The site studied here, on the global nitrogen transcriptional regulator of Rhodymeniophycidae, posed a problem of mixed chemistry. Its strands carried aromatic and aliphatic side chains, which favor burial, close to lysines and carboxylates, which are costly to bury without a polar partner. An antibody Fv had to accommodate both. All structures and binding outcomes below were computed, not measured.

Target sequence: MKWINNLSALKIPFYIYKLNINDSIIYIRNKHNQNKLNIILHGIIYVIKKFTNKEILTLAILTSNHNININNISLKHENYYYEAIAIQDTYIICFKWTDFISKQNFLHNTFINVIKSYQNTLYRYETMNQILKHKYIKNRIIQLILFLCIEFGKINNQGIYIPFKISQITIATLVGSNRVTVNKTINQLCNEMLISYCYQKKFI

Starting design: VH: EVQLVQSGAEVKKPGESLKISCQSSGYDFDIYWIGWVRQMPGKGLEWMGIIYPAKGEIRYSPSFQGQVTISADKSISTAYLQWSSLKASDTAMYYCVRNTGDDHAIYLEYWGQGTLVTVSS VL: AIQLTQSPSSLSASVGDRVTITCRASQGFFAPFAWYQQKPGKAPKLLIYDFNDLGSGVPSRFSGSGSGTDFTLTISSLQPEDFATYYCQQYFNYRATFGGGTKVEIK

Here is the predicted structure of the unmutated complex.
Amino acid sequence: MKWINNLSALKIPFYIYKLNINDSIIYIRNKHNQNKLNIILHGIIYVIKKFTNKEILTLAILTSNHNININNISLKHENYYYEAIAIQDTYIICFKWTDFISKQNFLHNTFINVIKSYQNTLYRYETMNQILKHKYIKNRIIQLILFLCIEFGKINNQGIYIPFKISQITIATLVGSNRVTVNKTINQLCNEMLISYCYQKKFI
Amino acid sequence: EVQLVQSGAEVKKPGESLKISCQSSGYDFDIYWIGWVRQMPGKGLEWMGIIYPAKGEIRYSPSFQGQVTISADKSISTAYLQWSSLKASDTAMYYCVRNTGDDHAIYLEYWGQGTLVTVSS
Amino acid sequence: AIQLTQSPSSLSASVGDRVTITCRASQGFFAPFAWYQQKPGKAPKLLIYDFNDLGSGVPSRFSGSGSGTDFTLTISSLQPEDFATYYCQQYFNYRATFGGGTKVEIK
Repeated sequence: MKWINNLSALKIPFYIYKLNINDSIIYIRNKHNQNKLNIILHGIIYVIKKFTNKEILTLAILTSNHNININNISLKHENYYYEAIAIQDTYIICFKWTDFISKQNFLHNTFINVIKSYQNTLYRYETMNQILKHKYIKNRIIQLILFLCIEFGKINNQGIYIPFKISQITIATLVGSNRVTVNKTINQLCNEMLISYCYQKKFI
Repeated sequence: EVQLVQSGAEVKKPGESLKISCQSSGYDFDIYWIGWVRQMPGKGLEWMGIIYPAKGEIRYSPSFQGQVTISADKSISTAYLQWSSLKASDTAMYYCVRNTGDDHAIYLEYWGQGTLVTVSS
Repeated sequence: AIQLTQSPSSLSASVGDRVTITCRASQGFFAPFAWYQQKPGKAPKLLIYDFNDLGSGVPSRFSGSGSGTDFTLTISSLQPEDFATYYCQQYFNYRATFGGGTKVEIK
């Protein structure tokens, strides 16, 4: 792992934590968490913003070398929190900005990689925004499936498949819908022979 | 101000049940992990488990799985530790503890005053 | 299973001394790490968290260092209120583990 070797060489303290499939982590916005960097080593998560009225906003789907950027800070009206949920087994490395910045070599490759991890996450926020801008849920689901195929798809004799399971409840959360609407839409797409959904296999 | 106030000392006989409490104040009880640490007389600290009240999710230390029950009542911001049948080896000081807010790193930031449980015939 | 070995198990020191307590993990886990202070008859207090951050109200004479398997708590100039038992802690795979403790006594 490139991150582990680089942080070890710089003598920066760090830890690694694991999310099993469907595990979630809640990120409380406080001064301690403002000082932390959380970077995905392996796996897939999605990040949501939960409001006190139980409304959910999906922010991004993130994978290796993405920073789980918990936007922070001195918000005096704290009526929401962030949660990351694992789509597959995920390993995350955590270390502190203050330990990292205290090193005198800001041009080290590790610093550049931290910047790239934020850039990667910004692109995924844009991707999610593009999916969610569609007026109709069917179009959001189609765009989500296309994204998953492009990003994670594998090729076989029958087409492109997604090599992990994703529940209809998770799809509903990602596109801002409910399980009933997602189920109807998936069934419709299967009937049109555009996809095959047998416990998370998809056909484009 | 964050406060964890535990129920008073207990003297019990083997085989009796017991439920001790930890009442929280000064923070949003639902969204912080709260749990229990045991300290046997003259011994070190043993982590027992934690609960996330908003989800009702409980994580036990393997050493305590099946030995105790951790629970919470969100309406009164109170966590509980319960035994169905006490043993003499359960004689210890029990601390309720609150995590720093992250569930991927356990740092026991706030501690209750402790509840001494004595189990003897 | 993680085992944390603290050394020494006890030590005697004078006010003003530099005191060093070590904690060694049984395996090279990349796991969160903390130190706690406990005075007789009192609940433990979070002293150092996240390897090297001071807990609330903790004086700057306390410092934490190390990573991987070897961790050190340092008291740069021992004060009378620092005579206590110190515990290290790691968290791994849904389990928090404490060291056996180091008792610091006045000489």

Binder residues are marked HC (heavy chain) or LC (light chain), and unmarked residues belong to the target. Numbering is sequential along each chain.

## Variant 1: HC 31 and 102

The complex with the binder bearing HC Ile31→Leu/Asp102→Leu was predicted to be looser than with the starting design. In CDR-H1, leucine packed against Ile28, which isoleucine had only grazed. In CDR-H3, however, leucine replaced a hydrogen bond to Asn33 and a salt bridge to Lys36 with no stable contact, probably the greater effect.

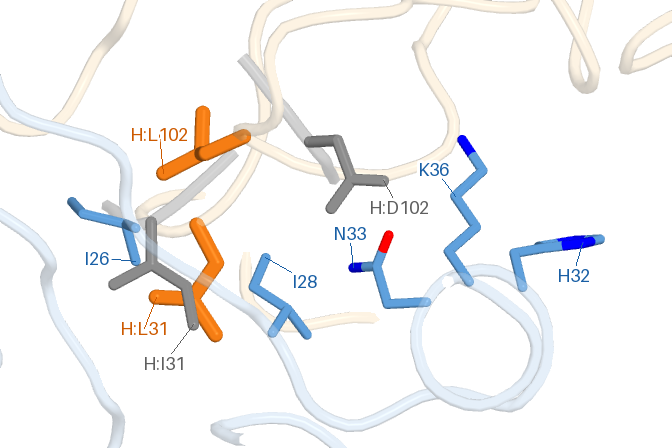
HC Ile31→Leu/Asp102→Leu near Ile28, Asn33 and Lys36, with old side chains gray, new ones orange and target residues blue. Each close-up shows one of several predicted models, with close polar atoms joined by dashes; the discussion ignores those that don't recur across predictions.

## Variant 2: HC 31 and 103, LC 93

Modelling of HC Ile31→Leu/Asp103→Pro with LC Asn93→Asp indicated improved binding. HC Leu31 again reached Ile28. In CDR-H3, proline extended the aspartate's packing on Ile25 to Ile26 and Tyr27, a nonpolar stretch plausibly better suited to a ring than to a charge. LC 93, in CDR-L3, made no lasting contact in either form. All three substitutions were carried forward, their separate effects unresolved.

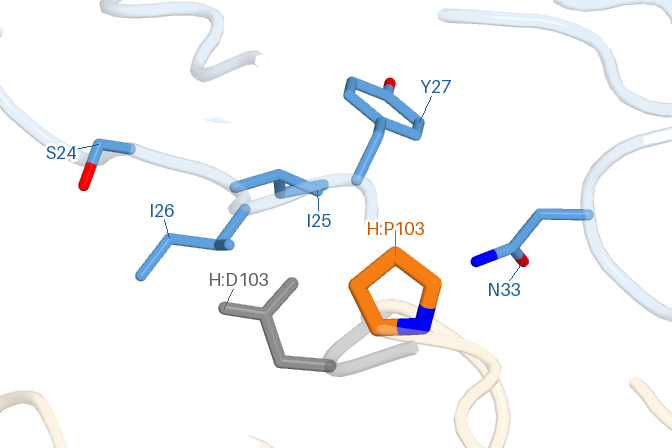
HC Asp103→Pro beside Ile25, Ile26 and Tyr27.

## Variant 3: HC 101 and 104

The HC Gly101→Asn/His104→Gly change in CDR-H3 was predicted to help binding, although both positions lost contacts. HC 101 gave up a backbone hydrogen bond to Asn33, and HC 104 its hydrogen bond to Tyr15 and close packing on Tyr15, Tyr17, Ile25 and Cys94. Meanwhile, the HC Pro103 backbone gained a hydrogen bond to Tyr15, and HC Lys55 a salt bridge to Glu83. Removing the histidine may have let the loop settle differently. This became the best design so far.

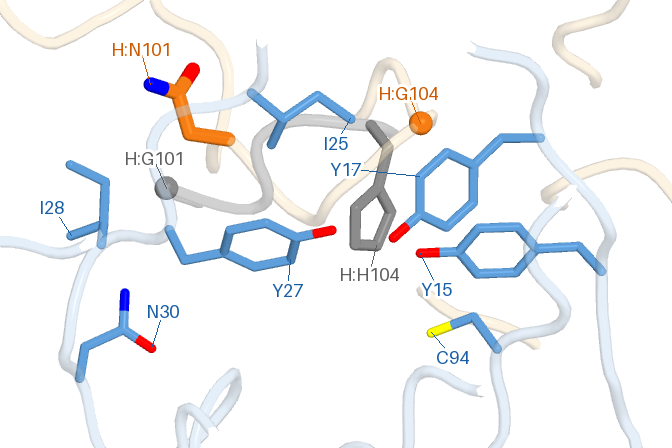
HC Gly101→Asn/His104→Gly near Tyr15, Tyr17, Ile25 and Ile28.

## Variant 4: LC 30 and 96

With LC Phe30→Tyr/Ala96→Val, the predicted complex was about as tight as with the best design so far. In CDR-L1, tyrosine preserved the packing on Ile4, Phe14 and Ile16 and the backbone pairing with Ile16, suggesting that either ring served. LC 96, in CDR-L3, formed no persistent contact. Neither substitution was retained.

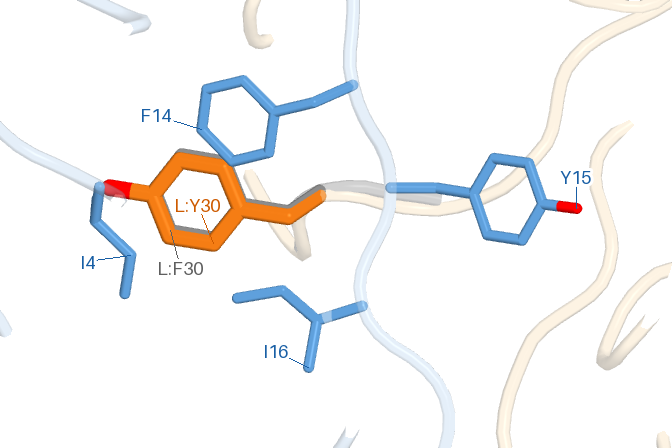
LC Phe30→Tyr beside Ile4, Phe14 and Ile16.

## Variant 5: HC 102, LC 51

For HC Asp102→Leu with LC Phe51→Tyr, the model gave greatly impaired binding. Leucine packed on Tyr27 and Asn33 but forfeited the aspartate's bonds to His32 and Lys36. In CDR-L2, tyrosine hydrogen-bonded to Asp99 and left Phe14 and Tyr15, perhaps drawn away by its hydroxyl. The binder shifted, and LC Phe30 lost Ile4 and Ile16.

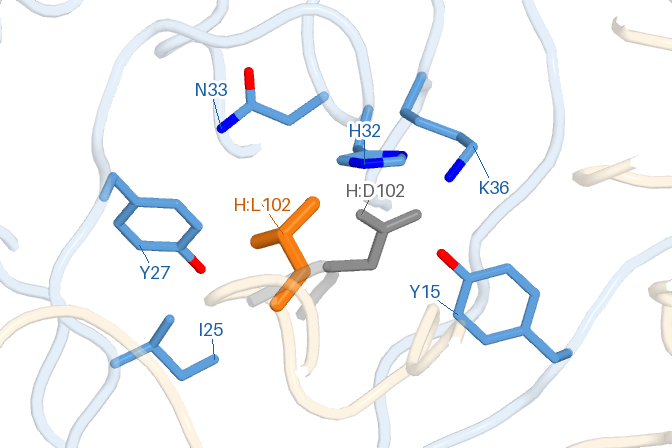
HC Asp102→Leu among Tyr27, His32, Asn33 and Lys36.

## Variant 6: HC 102 and 107, LC 30

Combining HC Asp102→Ser/Tyr107→Phe with LC Phe30→Tyr was expected to hurt binding. Serine hydrogen-bonded to Lys36 but offered no countercharge. HC 107, in CDR-H3, lost a marginal contact with Tyr15, and LC Asp50 lost Lys96. Since LC Tyr30 kept its contacts and had been tolerated earlier, the HC substitutions were the likelier cause.

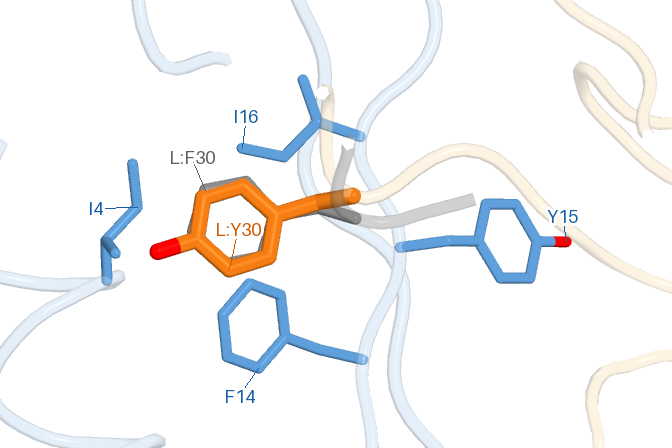
LC Phe30→Tyr against Ile4, Phe14, Tyr15 and Ile16.

## Variant 7: HC 102, LC 32

The complex bearing HC Asp102→Tyr and LC Pro32→Leu was predicted to be far looser. Tyrosine packed against and hydrogen-bonded to Lys36, again without charge pairing. Leucine preserved proline's contact with Tyr15 but may have relaxed CDR-L1. The hydrogen bonds from LC Asn52 to Asp99 and LC Asp53 to His32 also disappeared.

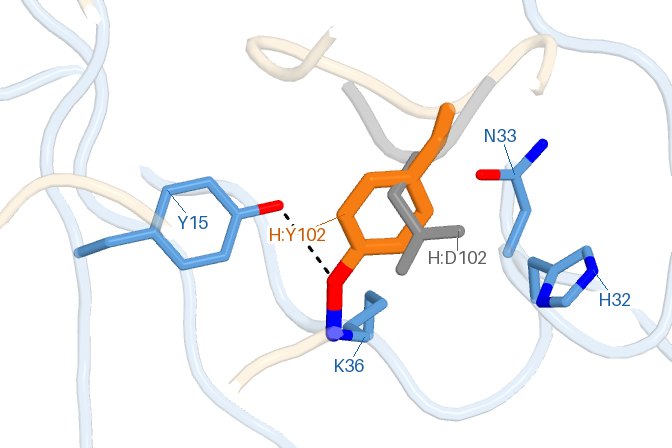
HC Asp102→Tyr near His32, Asn33 and Lys36.

## Variant 8: LC 30, 32 and 49

Modelling of LC Phe30→Tyr/Pro32→Thr/Tyr49→Trp indicated severely impaired binding. No reliable binding geometry emerged, so new contacts could not be assigned. The proline had rested on Tyr15 and the framework tyrosine on His32. Lost loop rigidity or the bulkier indole could have been responsible.

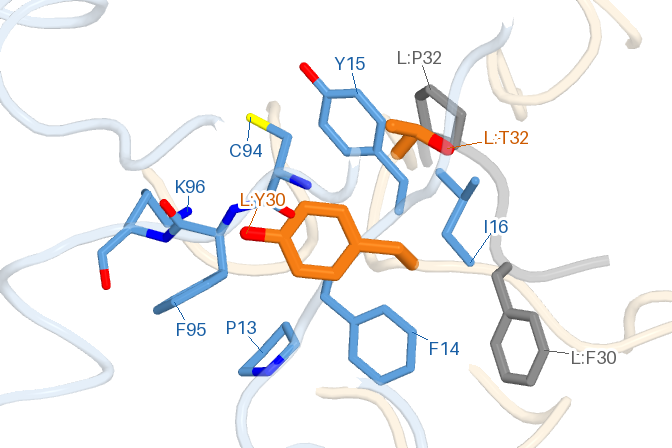
LC Phe30→Tyr/Pro32→Thr near Phe14, Tyr15 and Ile16, superimposed on the earlier design's pose.

## Variant 9: HC 104, LC 51

The HC Gly104→Lys and LC Phe51→Tyr pair was predicted to hurt binding greatly. Lysine packed on Tyr17, while tyrosine again exchanged Phe14 and Tyr15 for Asp99. The binder moved, breaking the bonds of HC Asp102 to His32 and Lys36 and of HC Pro103 to Tyr15. A long side chain may have crowded CDR-H3, though neither substitution was isolated.

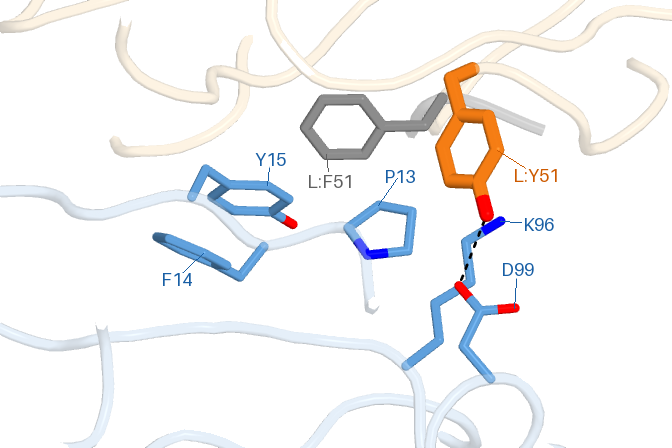
LC Phe51→Tyr among Pro13, Phe14, Tyr15 and Asp99.

## Variant 10: HC 102, LC 51

With HC Asp102→Tyr and LC Phe51→Leu, the computed complex was much looser than with the best design so far. In a shifted pose, tyrosine lay against Ile25, Tyr27 and Asn33, away from Lys36. Leucine retained Phe14 and Tyr15 but not Pro13. The new nonpolar contacts apparently could not compensate for the lost salt bridge and aromatic ring.

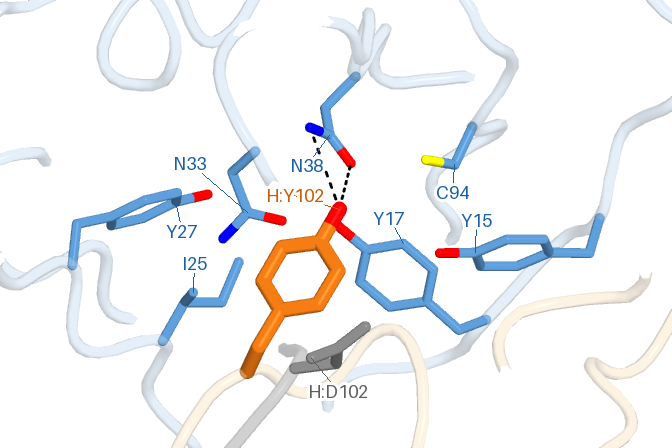
HC Asp102→Tyr near Ile25, Tyr27 and Asn33, with the old binder superimposed on the new pose.

## Variant 11: HC 102, LC 51 and 52

For HC Asp102→Leu with LC Phe51→Tyr/Asn52→Asp, the model gave strongly impaired binding. Leucine contacted His32 and Asn33 but not Lys36, and tyrosine again left Phe14 and Tyr15. In CDR-L2, asparagine had hydrogen-bonded to both Lys96 and Asp99. Aspartate paired with Lys96 but sat near Asp99, a probable repulsion, while LC Asp50 lost its Lys96 salt bridge.

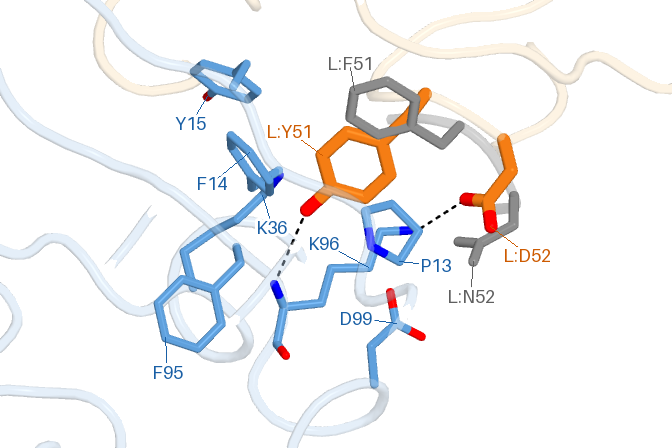
LC Phe51→Tyr/Asn52→Asp near Pro13, Lys96 and Asp99.

## Variant 12: HC 105, LC 50

The HC Ala105→Ser and LC Asp50→Tyr change was predicted to hurt binding substantially. In CDR-H3, serine only brushed Tyr15, on which alanine had packed. In CDR-L2, tyrosine gained packing on Tyr15 and a hydrogen bond to the Pro13 backbone, but surrendered salt bridges to Lys36 and Lys96. Covering those lysines without a countercharge was probably costly.

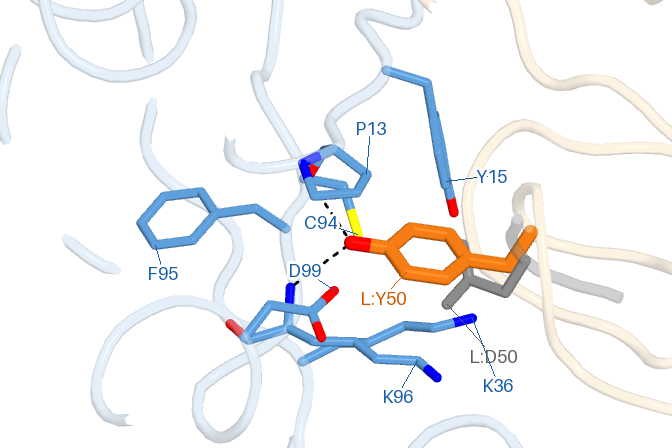
LC Asp50→Tyr among Pro13, Tyr15, Lys36 and Lys96.

## Variant 13: HC 105, LC 53

The complex bearing HC Ala105→Asp and LC Asp53→Gln was expected to be far looser. Its structure could not be predicted with confidence. One substitution put a charge where a methyl group had met Tyr15, and the other neutralized a CDR-L2 partner of His32 and Lys96. Either could have been responsible.

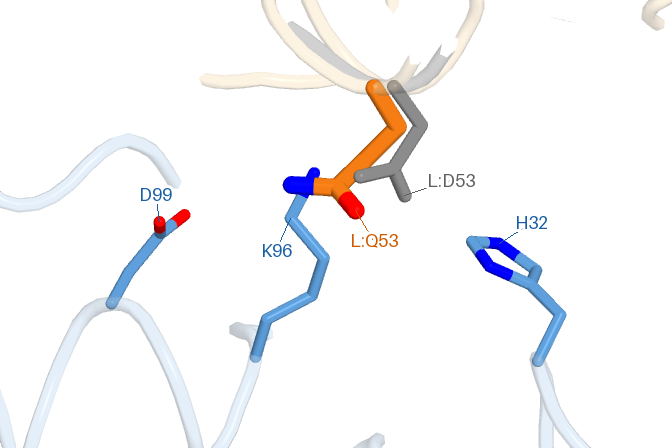
LC Asp53→Gln near His32, Lys96 and Asp99, superimposed on the earlier design's pose.

## Variant 14: HC 52 and 103, LC 50

Modelling of HC Tyr52→Phe/Pro103→Arg with LC Asp50→Glu indicated greatly impaired binding. In CDR-H2, phenylalanine kept the packing on Ile26. Arginine replaced proline's fit against Tyr17, Ile25 and Tyr27 with glancing contacts, one with the like-charged Lys36. As the binder shifted, glutamate paired with Lys36 but lost Lys96, suggesting that length mattered alongside charge.

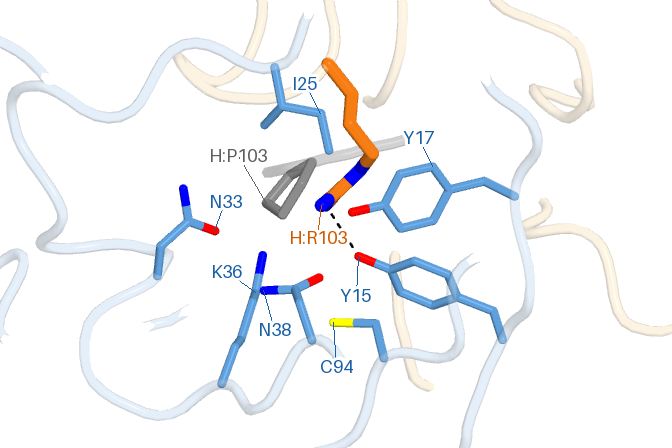
HC Pro103→Arg near Tyr15, Tyr17, Ile25 and Lys36.

## Variant 15: HC 31, LC 50

The HC Leu31→Phe and LC Asp50→Trp change was predicted to hurt binding. Phenylalanine matched leucine's packing on Ile28 and Tyr81. Tryptophan packed broadly, including on Tyr15, Cys94 and Phe95, and hydrogen-bonded to Asp99, but could form neither lysine salt bridge. The pose changed, and LC Asn52 lost its hydrogen bonds. Added surface seemingly did not repay the lost polar network.

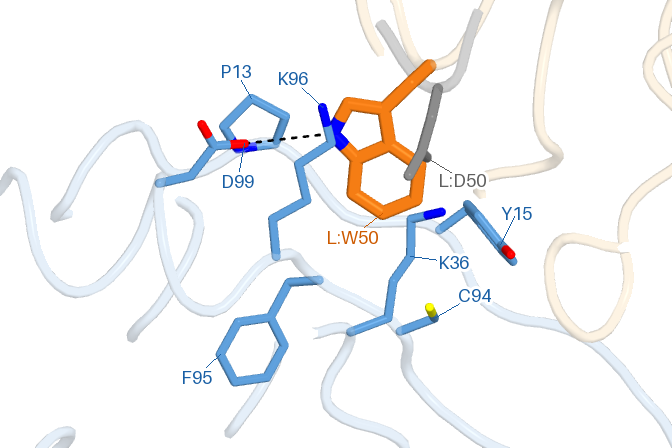
LC Asp50→Trp among Tyr15, Lys36, Cys94, Lys96 and Asp99.

## The resulting design

Variant 3 was the best overall, carrying HC Ile31→Leu/Gly101→Asn/Asp103→Pro/His104→Gly and LC Asn93→Asp. Its interface was modelled with confidence, and its predicted binding far exceeded that of the starting design.

Final design: VH: EVQLVQSGAEVKKPGESLKISCQSSGYDFDLYWIGWVRQMPGKGLEWMGIIYPAKGEIRYSPSFQGQVTISADKSISTAYLQWSSLKASDTAMYYCVRNTNDPGAIYLEYWGQGTLVTVSS VL: AIQLTQSPSSLSASVGDRVTITCRASQGFFAPFAWYQQKPGKAPKLLIYDFNDLGSGVPSRFSGSGSGTDFTLTISSLQPEDFATYYCQQYFDYRATFGGGTKVEIK

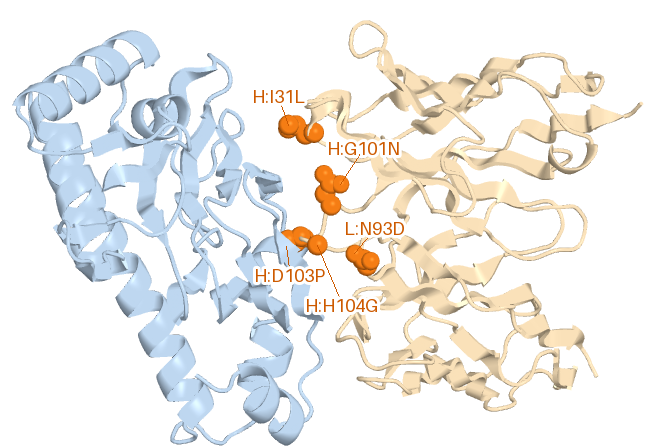
The final complex, with the target pale blue, the binder pale orange and side chains that differ from the start as orange spheres.

Because substitutions were always combined, preferences at single positions remained inferences. The predictions favored carboxylates facing His32, Lys36 and Lys96, supplied by aspartates at HC 102, LC 50 and LC 53, with a neutral amide at LC 52 bridging Lys96 and Asp99. Along the strand surface near Tyr15 and Ile25, they favored compact residues: proline at HC 103 and LC 32, glycine at HC 104 and alanine at HC 105. The remaining nonpolar patches suited leucine at HC 31, phenylalanine at LC 51 and aromatic rings at LC 30 and HC 52. They disfavored trading salt bridges for bulk, adding a hydroxyl at LC 51, and placing charged side chains at HC 103 to 105.